The target is a phage tail lysozyme domain-containing protein from Hyphomicrobiales.

Target sequence: MKLTTLGIFAAAIFLAGCSATDASGEKQKAYQIGAHKSGTVRFEKLSGYNSAQTRIANKITARFAAAGYGEPQQIAAVSVAIRESTLNPKAHNRGCNCYGLFQMNKSAGLGRGHSVSNLTKADYNISLILEEAERFPSFGAAKTVDQAINAFVRNVTRPANKPGVVKATIRTARKVEKSAD

Starting minibinder: MATLEDFKRRENATNKRPFSEAGFQAMLAAVELGSTPNPGQKRPPGMSIEEFAFEVFAEMQRKRER

Co-folded model of the target and the binder:
Amino acid sequence: MKLTTLGIFAAAIFLAGCSATDASGEKQKAYQIGAHKSGTVRFEKLSGYNSAQTRIANKITARFAAAGYGEPQQIAAVSVAIRESTLNPKAHNRGCNCYGLFQMNKSAGLGRGHSVSNLTKADYNISLILEEAERFPSFGAAKTVDQAINAFVRNVTRPANKPGVVKATIRTARKVEKSAD
Amino acid sequence: MATLEDFKRRENATNKRPFSEAGFQAMLAAVELGSTPNPGQKRPPGMSIEEFAFEVFAEMQRKRER
Repeated sequence: MKLTTLGIFAAAIFLAGCSATDASGEKQKAYQIGAHKSGTVRFEKLSGYNSAQTRIANKITARFAAAGYGEPQQIAAVSVAIRESTLNPKAHNRGCNCYGLFQMNKSAGLGRGHSVSNLTKADYNISLILEEAERFPSFGAAKTVDQAINAFVRNVTRPANKPGVVKATIRTARKVEKSAD
Repeated sequence: MATLEDFKRRENATNKRPFSEAGFQAMLAAVELGSTPNPGQKRPPGMSIEEFAFEVFAEMQRKRER
């Protein structure tokens, strides 16, 4: 029976003499496991961005973390998405026919074969960029945010000005890192 | 939750890698934000969010091992 199993003085779980308020630690059931308290970077407020943009950033870090990527890759992905779309899943750049969070190019790039409707859905766009990123071991092997940005920009998003975009994205990342919880 | 622990045990037995609690927690966070790996995937009526996140995470892990 649930009551007998969850007894307030669950002495089988705790040493004798626990205070009557031992329940204060019950939130640790949602508590992360590992050397660090979080495998997922989270933002309560992404400085300089609104709540919708902060929510998108948290989707990106959660999705990259679930795919097995560490903090360098999660910060890199958010920083690139800021540069590409300002974290707007509906972003459209007519100059390159590019759509969504990571600006998938429908004419010549990762957006080929995908509808505008799908490319402008955050989940769809994130799934596509994750699929592409997995093809490049240098991204997953990166040990710093700067290395992760370099690998992502050069291999995955591939802008015309790779060195310039890498440098600008690293500058963005320094601000993103400061907002991380 | 007996179902949750049984699921974790089964996933560890069938995958080449041990069950990643951090990966599960990340997927739960994503699902809570309305984000899933499969576009348009929705939680079935009557399924808890934790059960849904487990199934989504486990499926993703299995697909990556194929």

All structures and binding outcomes here are computed predictions, with no measurements behind them.

## Round 1: position 29

Variant A29R has higher predicted affinity for the target than the starting design. Ala29, in the binder's second helix, only grazes the target's Ala62. Arginine reaches further, lying against Ala62, Arg42 and Asn58 and hydrogen bonding to Asn58. Those contacts apparently outweigh the cost of placing a positive charge near the target's Arg42. This variant becomes the working design.

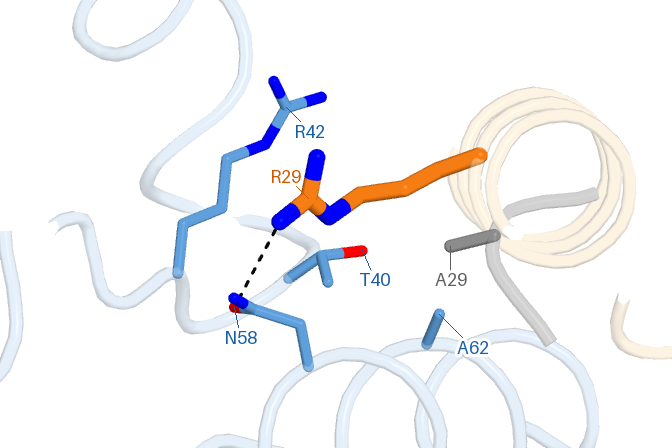
A29R beside target Thr40, Arg42, Asn58 and Ala62, with the old side chain in gray, the new one in orange and target residues in blue. The close-ups each come from a single predicted structure, whose polar contacts are dashed; the discussion ignores those that don't recur across predictions.

## Round 2: positions 12, 22 and 23

Following N12A+A22E+G23R, the modelled complex is more stable. Position 12, in helix 1, makes no lasting contact with either side chain. In helix 2, the new Glu22 brushes the target's Gly39, and Arg23 rests against the target's Ala66, which glycine hardly reached. The binder also resettles, bringing its Phe57 against target Arg63 and Ala66. Fuller coverage of this target helix may explain the gain, though no single mutation can be credited. All three are kept.

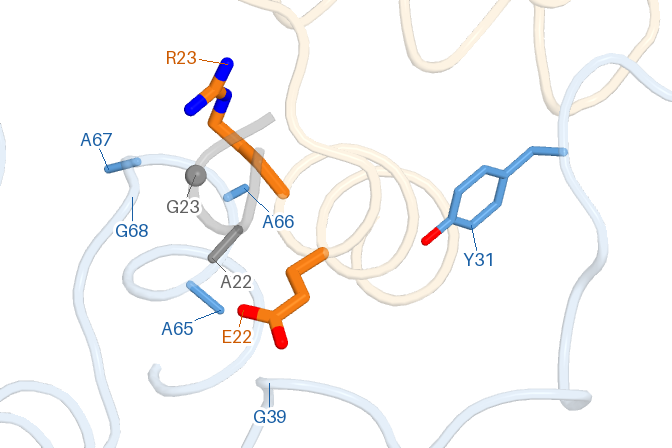
G23R and A22E, with target Gly39, Ala65, Ala66 and Gly68.

## Round 3: position 61

If the binder takes on Q61E, its engagement with the target will likely be impaired. Neither glutamine nor glutamate at this helix 3 position holds a contact with the target. The mutation adds a negative charge and the binder sits differently, but the contacts do not explain the loss. Gln61 stays.

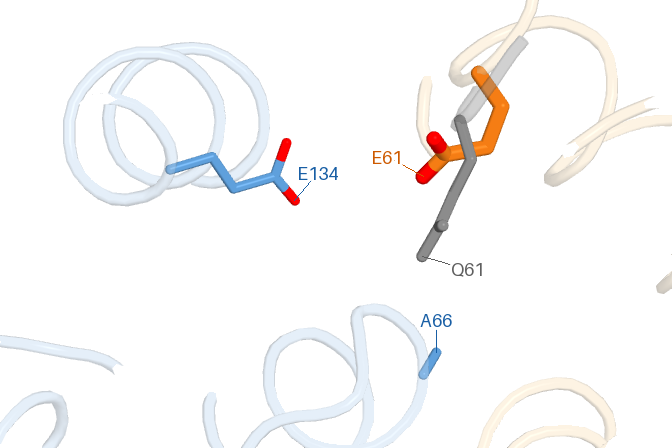
Q61E, with target Ala66 and Glu134.

## Round 4: positions 26, 29 and 64

With A26M+R29Y+R64E, predicted affinity is greatly diminished relative to the working design. No reliable bound arrangement emerges, so only the old contacts can guide us. The binder's Ala26 fits against target Ala65 and Ala66, where methionine may be too large. Tyrosine may not reproduce Arg29's hydrogen bond to target Asn58. Arg64, in helix 3, forms a salt bridge with target Glu134, which glutamate would be expected to repel. Any of these could be responsible, and none is kept.

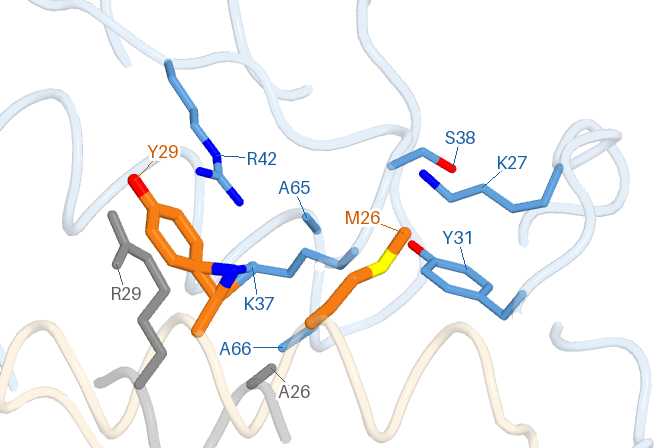
R29Y and A26M, with target residues including Arg42, Ala65 and Ala66.

## Round 5: positions 22, 25 and 29

Variant E22R+Q25N+R29F has far lower predicted affinity, and again the binder cannot be placed with confidence. In the working design, Glu22 and Gln25 only skim the target, at Gly39 and at Ile33 and Gly34 respectively. Arg29 has more to lose, since phenylalanine's side chain cannot hydrogen bond to target Asn58. Both variants with an aromatic ring at 29 fare badly, which casts suspicion on it, but both carry other mutations. The working design is unchanged.

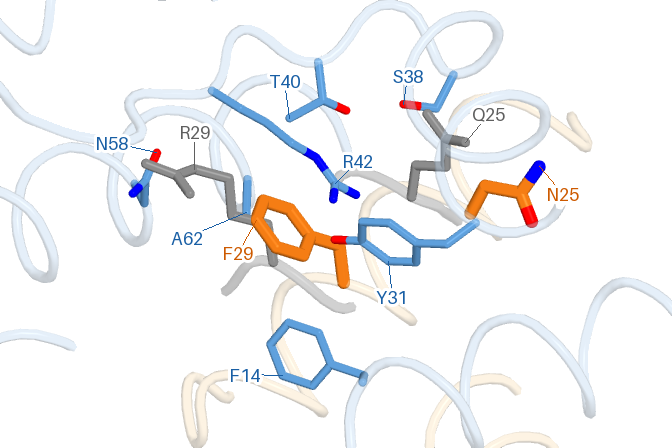
R29F and Q25N, with target residues including Ser38, Arg42, Asn58 and Ala62.

## Round 6: position 25

Following Q25R, the complex is predicted to be more stable. Where Gln25 barely reaches the target, arginine extends from helix 2 along target Ile33, His36 and Ser38, and hydrogen bonds to the backbone of Gly34 and His36. Its long side chain and several hydrogen donors suit exposed backbone carbonyls, a plausible source of the gain. As the binder moves, its Ala2, Leu4 and Phe7 meet target Tyr31, while Arg64 loses its salt bridge to Glu134. Q25R joins the working design.

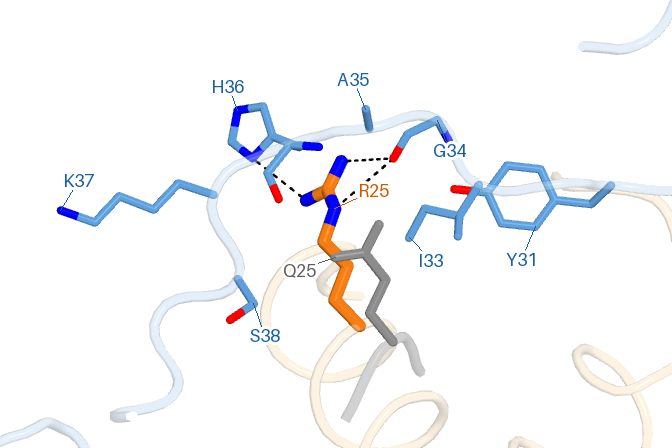
Q25R, with the target stretch from Ile33 to Ser38 and nearby Tyr31.

## Round 7: positions 15, 42 and 61

With N15H+K42E+Q61E, the binder's engagement with the target will likely be impaired. Positions 15 and 42 lie in binder loops, and none of the three sites holds a target contact before or after. The binder moves and gives up the Tyr31 contacts from round 6, while gaining others. Q61E was already unfavorable alone and may contribute here, but the cause is unresolved. The set is dropped.

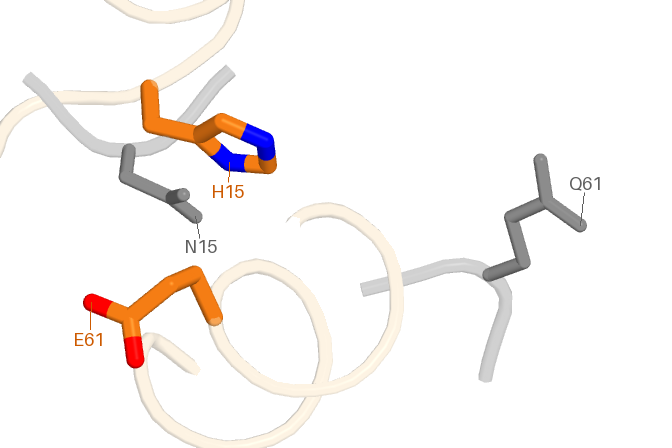
Q61E and N15H, with the old binder overlaid on the new pose and no target residue near enough to draw.

## Round 8: positions 11 and 38

With E11F+N38L, predicted affinity improves over the working design. Both mutations replace polar side chains with hydrophobic ones, in helix 1 and in the loop after helix 2, yet neither site makes lasting contact with the target. Elsewhere, the binder's Arg29 settles against target Asn58, and its Ala30 and Pro37 against Arg63, while several contacts with target Tyr31 disappear. The effect is presumably indirect, perhaps through the binder's own shape. Both are carried forward.

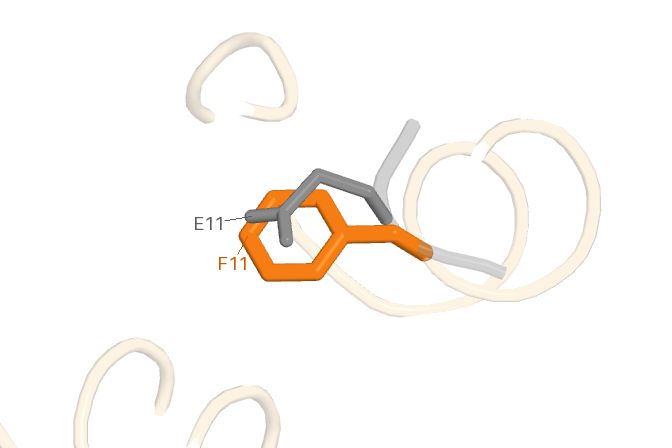
E11F, with the old binder overlaid on the new pose and no target residue within drawing range.

## Round 9: position 35

Variant S35R has much lower predicted affinity than the working design. Ser35, in the loop after helix 2, hydrogen bonds to target Asp123. Arginine might seem a natural partner for aspartate, but the variant yields no dependable complex. The likely problem is that a long, positive side chain cannot fit where serine does, close to the target's Lys59. Ser35 stays.

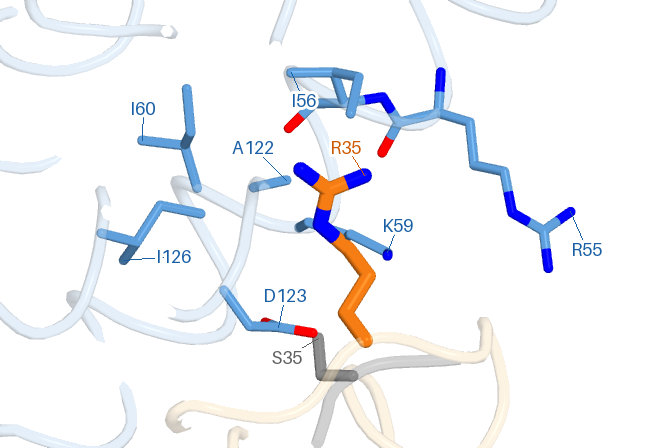
S35R overlaid on the earlier design's pose, with target residues including Arg55, Lys59 and Asp123.

## Round 10: position 27

Following M27W, the modelled complex is less stable. Met27, in helix 2, touches target Ala66, and tryptophan touches both Ala66 and Arg63. However, the binder shifts: Pro37 loses its contact with target Arg63 and its backbone hydrogen bond to Ser127, and Arg64 no longer rests on target Glu134. The bulky ring seems to gain local contact at the expense of the wider fit, so Met27 remains.

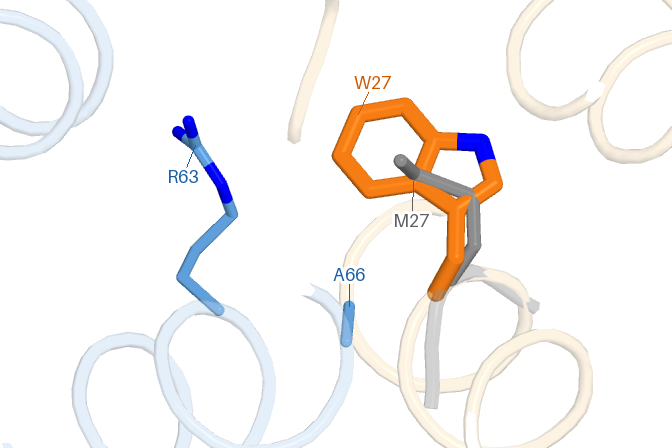
M27W against target Arg63 and Ala66, with the old binder overlaid on the new pose.

## Round 11: positions 36, 38 and 60

If the binder takes on T36S+L38E+M60F, its engagement will likely be impaired. Loop residue 36 keeps its hydrogen bond to target Asp123, which comes from the backbone. Position 38 still has no steady partner. In helix 3, Met60 only brushes target Arg63 and Ser127, whereas Phe60 lies against Ala67. These contacts do not account for the decline. L38E removes a leucine introduced in round 8, but its effect is not isolated. None is adopted.

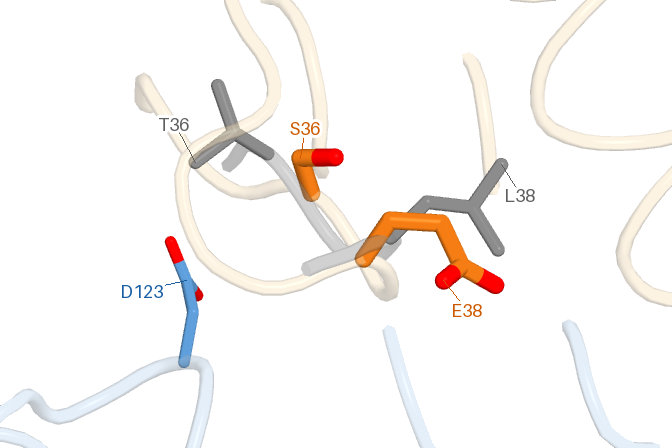
T36S and L38E, with target Asp123 and the old binder overlaid on the new pose.

## Round 12: positions 22, 33 and 37

With E22P+L33V+P37V, predicted affinity falls sharply, and no trustworthy placement is found. All three original residues engage the target. Glu22 by now hydrogen bonds to the backbone of Gly39, Leu33 lies against Asn58 and Lys59, and Pro37 sits by Arg63 and Ser127. Proline removes Glu22's polar group, valine at 33 is shorter and less suited to a helix, and valine at 37 may loosen the loop. Their effects cannot be separated, and all are discarded.

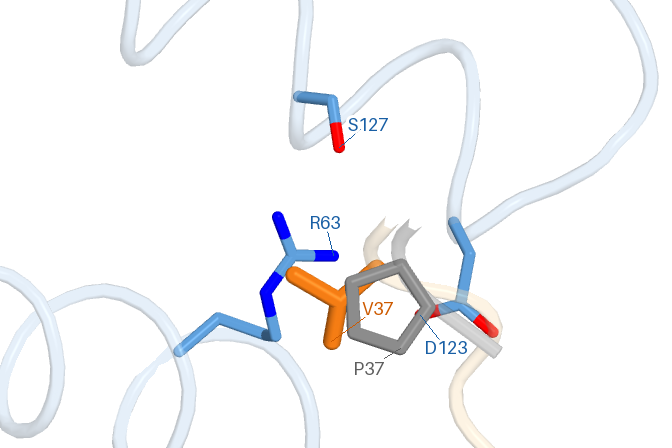
P37V overlaid on the earlier design's pose, with target Arg63, Asp123 and Ser127.

## Round 13: position 33

Variant L33I has lower predicted affinity than the working design. Isoleucine, at the end of helix 2, still touches target Asn58 and Lys59, but leucine's backbone hydrogen bond to target Arg55 is gone. So is the bond from the binder's Pro37 to Ser127. Like valine, isoleucine branches close to the backbone, which may disturb the end of the helix and the following loop. Leu33 stays.

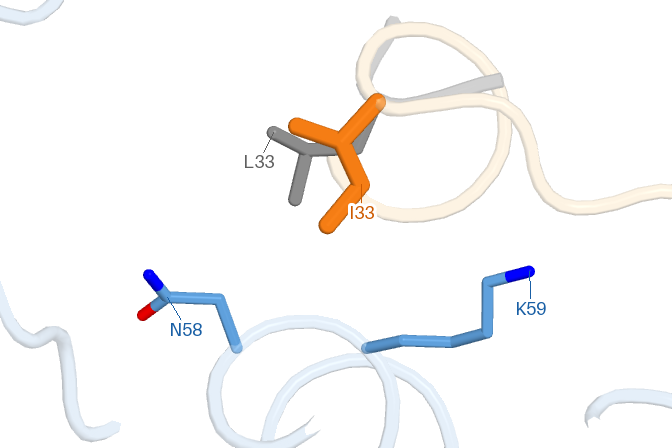
L33I beside target Asn58 and Lys59, with the old binder overlaid on the new pose.

## Round 14: position 39

Following P39K, the complex is predicted to be about equally stable. The binder's loop residue Pro39 leans on target Tyr124, while lysine finds no lasting partner. Pro37's hydrogen bond to target Ser127 also goes. These contacts appear dispensable here, so losing the Ser127 bond probably does not by itself explain rounds 10 and 13. With no gain, Pro39 is retained.

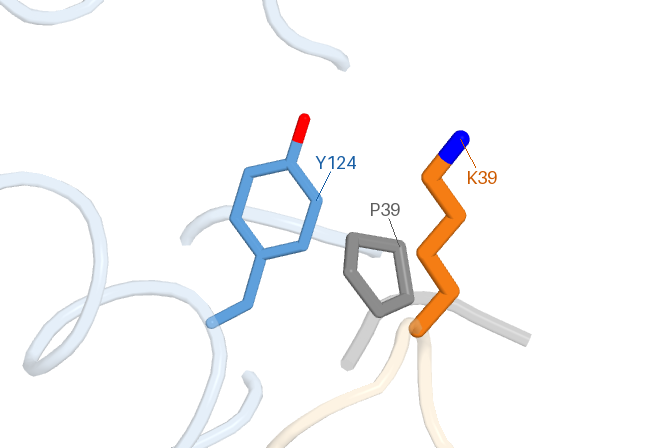
P39K, with target Tyr124.

## Round 15: position 52

If the binder takes on F52A, its engagement will likely be severely impaired. Neither side chain at this helix 3 position holds a target contact, so the contacts offer no direct explanation. Phenylalanine may support the binder's own fold, in which case alanine would leave a cavity and let the binding surface move. Phe52 stays.

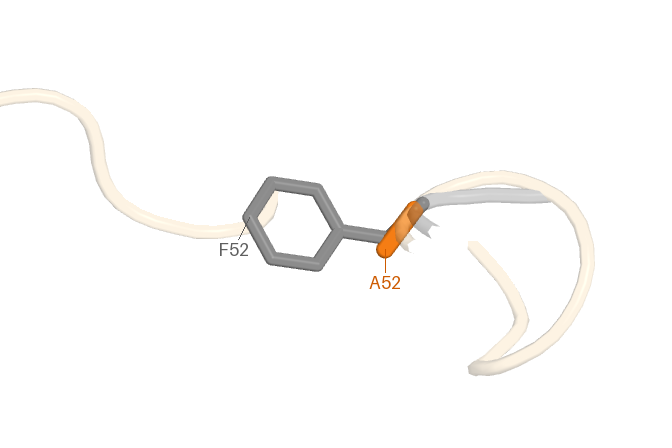
F52A, with the old binder overlaid on the new pose and no target residue close enough to show.

## The resulting design

The best design comes from round 8 and carries E11F+N12A+A22E+G23R+Q25R+A29R+N38L. It is predicted to bind far better than the starting design, with a confidently modelled interface.

Final sequence: MATLEDFKRRFAATNKRPFSEERFRAMLRAVELGSTPLPGQKRPPGMSIEEFAFEVFAEMQRKRER

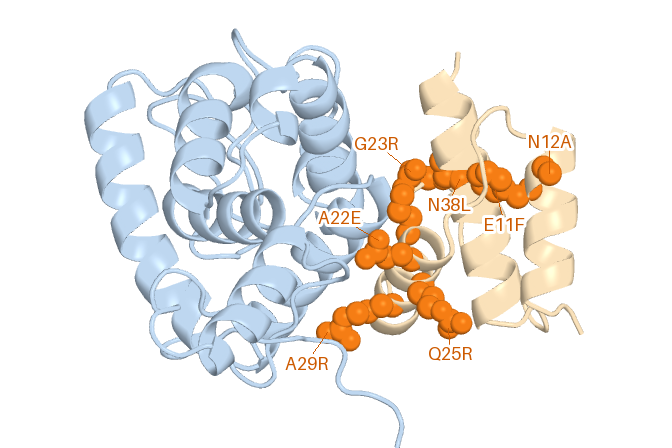
The whole final complex, with the target in pale blue, the binder in pale orange and side chains that differ from the start as orange spheres.

## What this target wants

The predictions favor a binder whose second helix lies along the target helix running from Arg55 to Ala67. Small Ala26 and Ala30, flexible Met27 and Leu33 form the close fit. Long polar side chains extend it: Arg29 hydrogen bonds to target Asn58, while Glu22 and Arg23 bond to the backbone of target Gly39 and Ala66. Arginine is also favored at 25, although its round 6 contacts are not among those of the final model.

In the binder's loop, small Ser35 and the backbone of Thr36 hold target Asp123, Pro37 meets Arg63 and Ser127, and position 39 tolerates lysine. From helix 3, the positive Arg64 pairs with target Glu134 in the final model.

Single mutations argue against arginine at 35, tryptophan at 27, isoleucine at 33, glutamate at 61 and alanine at 52. Aromatic residues at 29 and charge reversal at 64 are suspect, but appear only in combinations. Positions away from the interface also matter, and the predictions favor keeping Phe52 and the pair Phe11 and Leu38.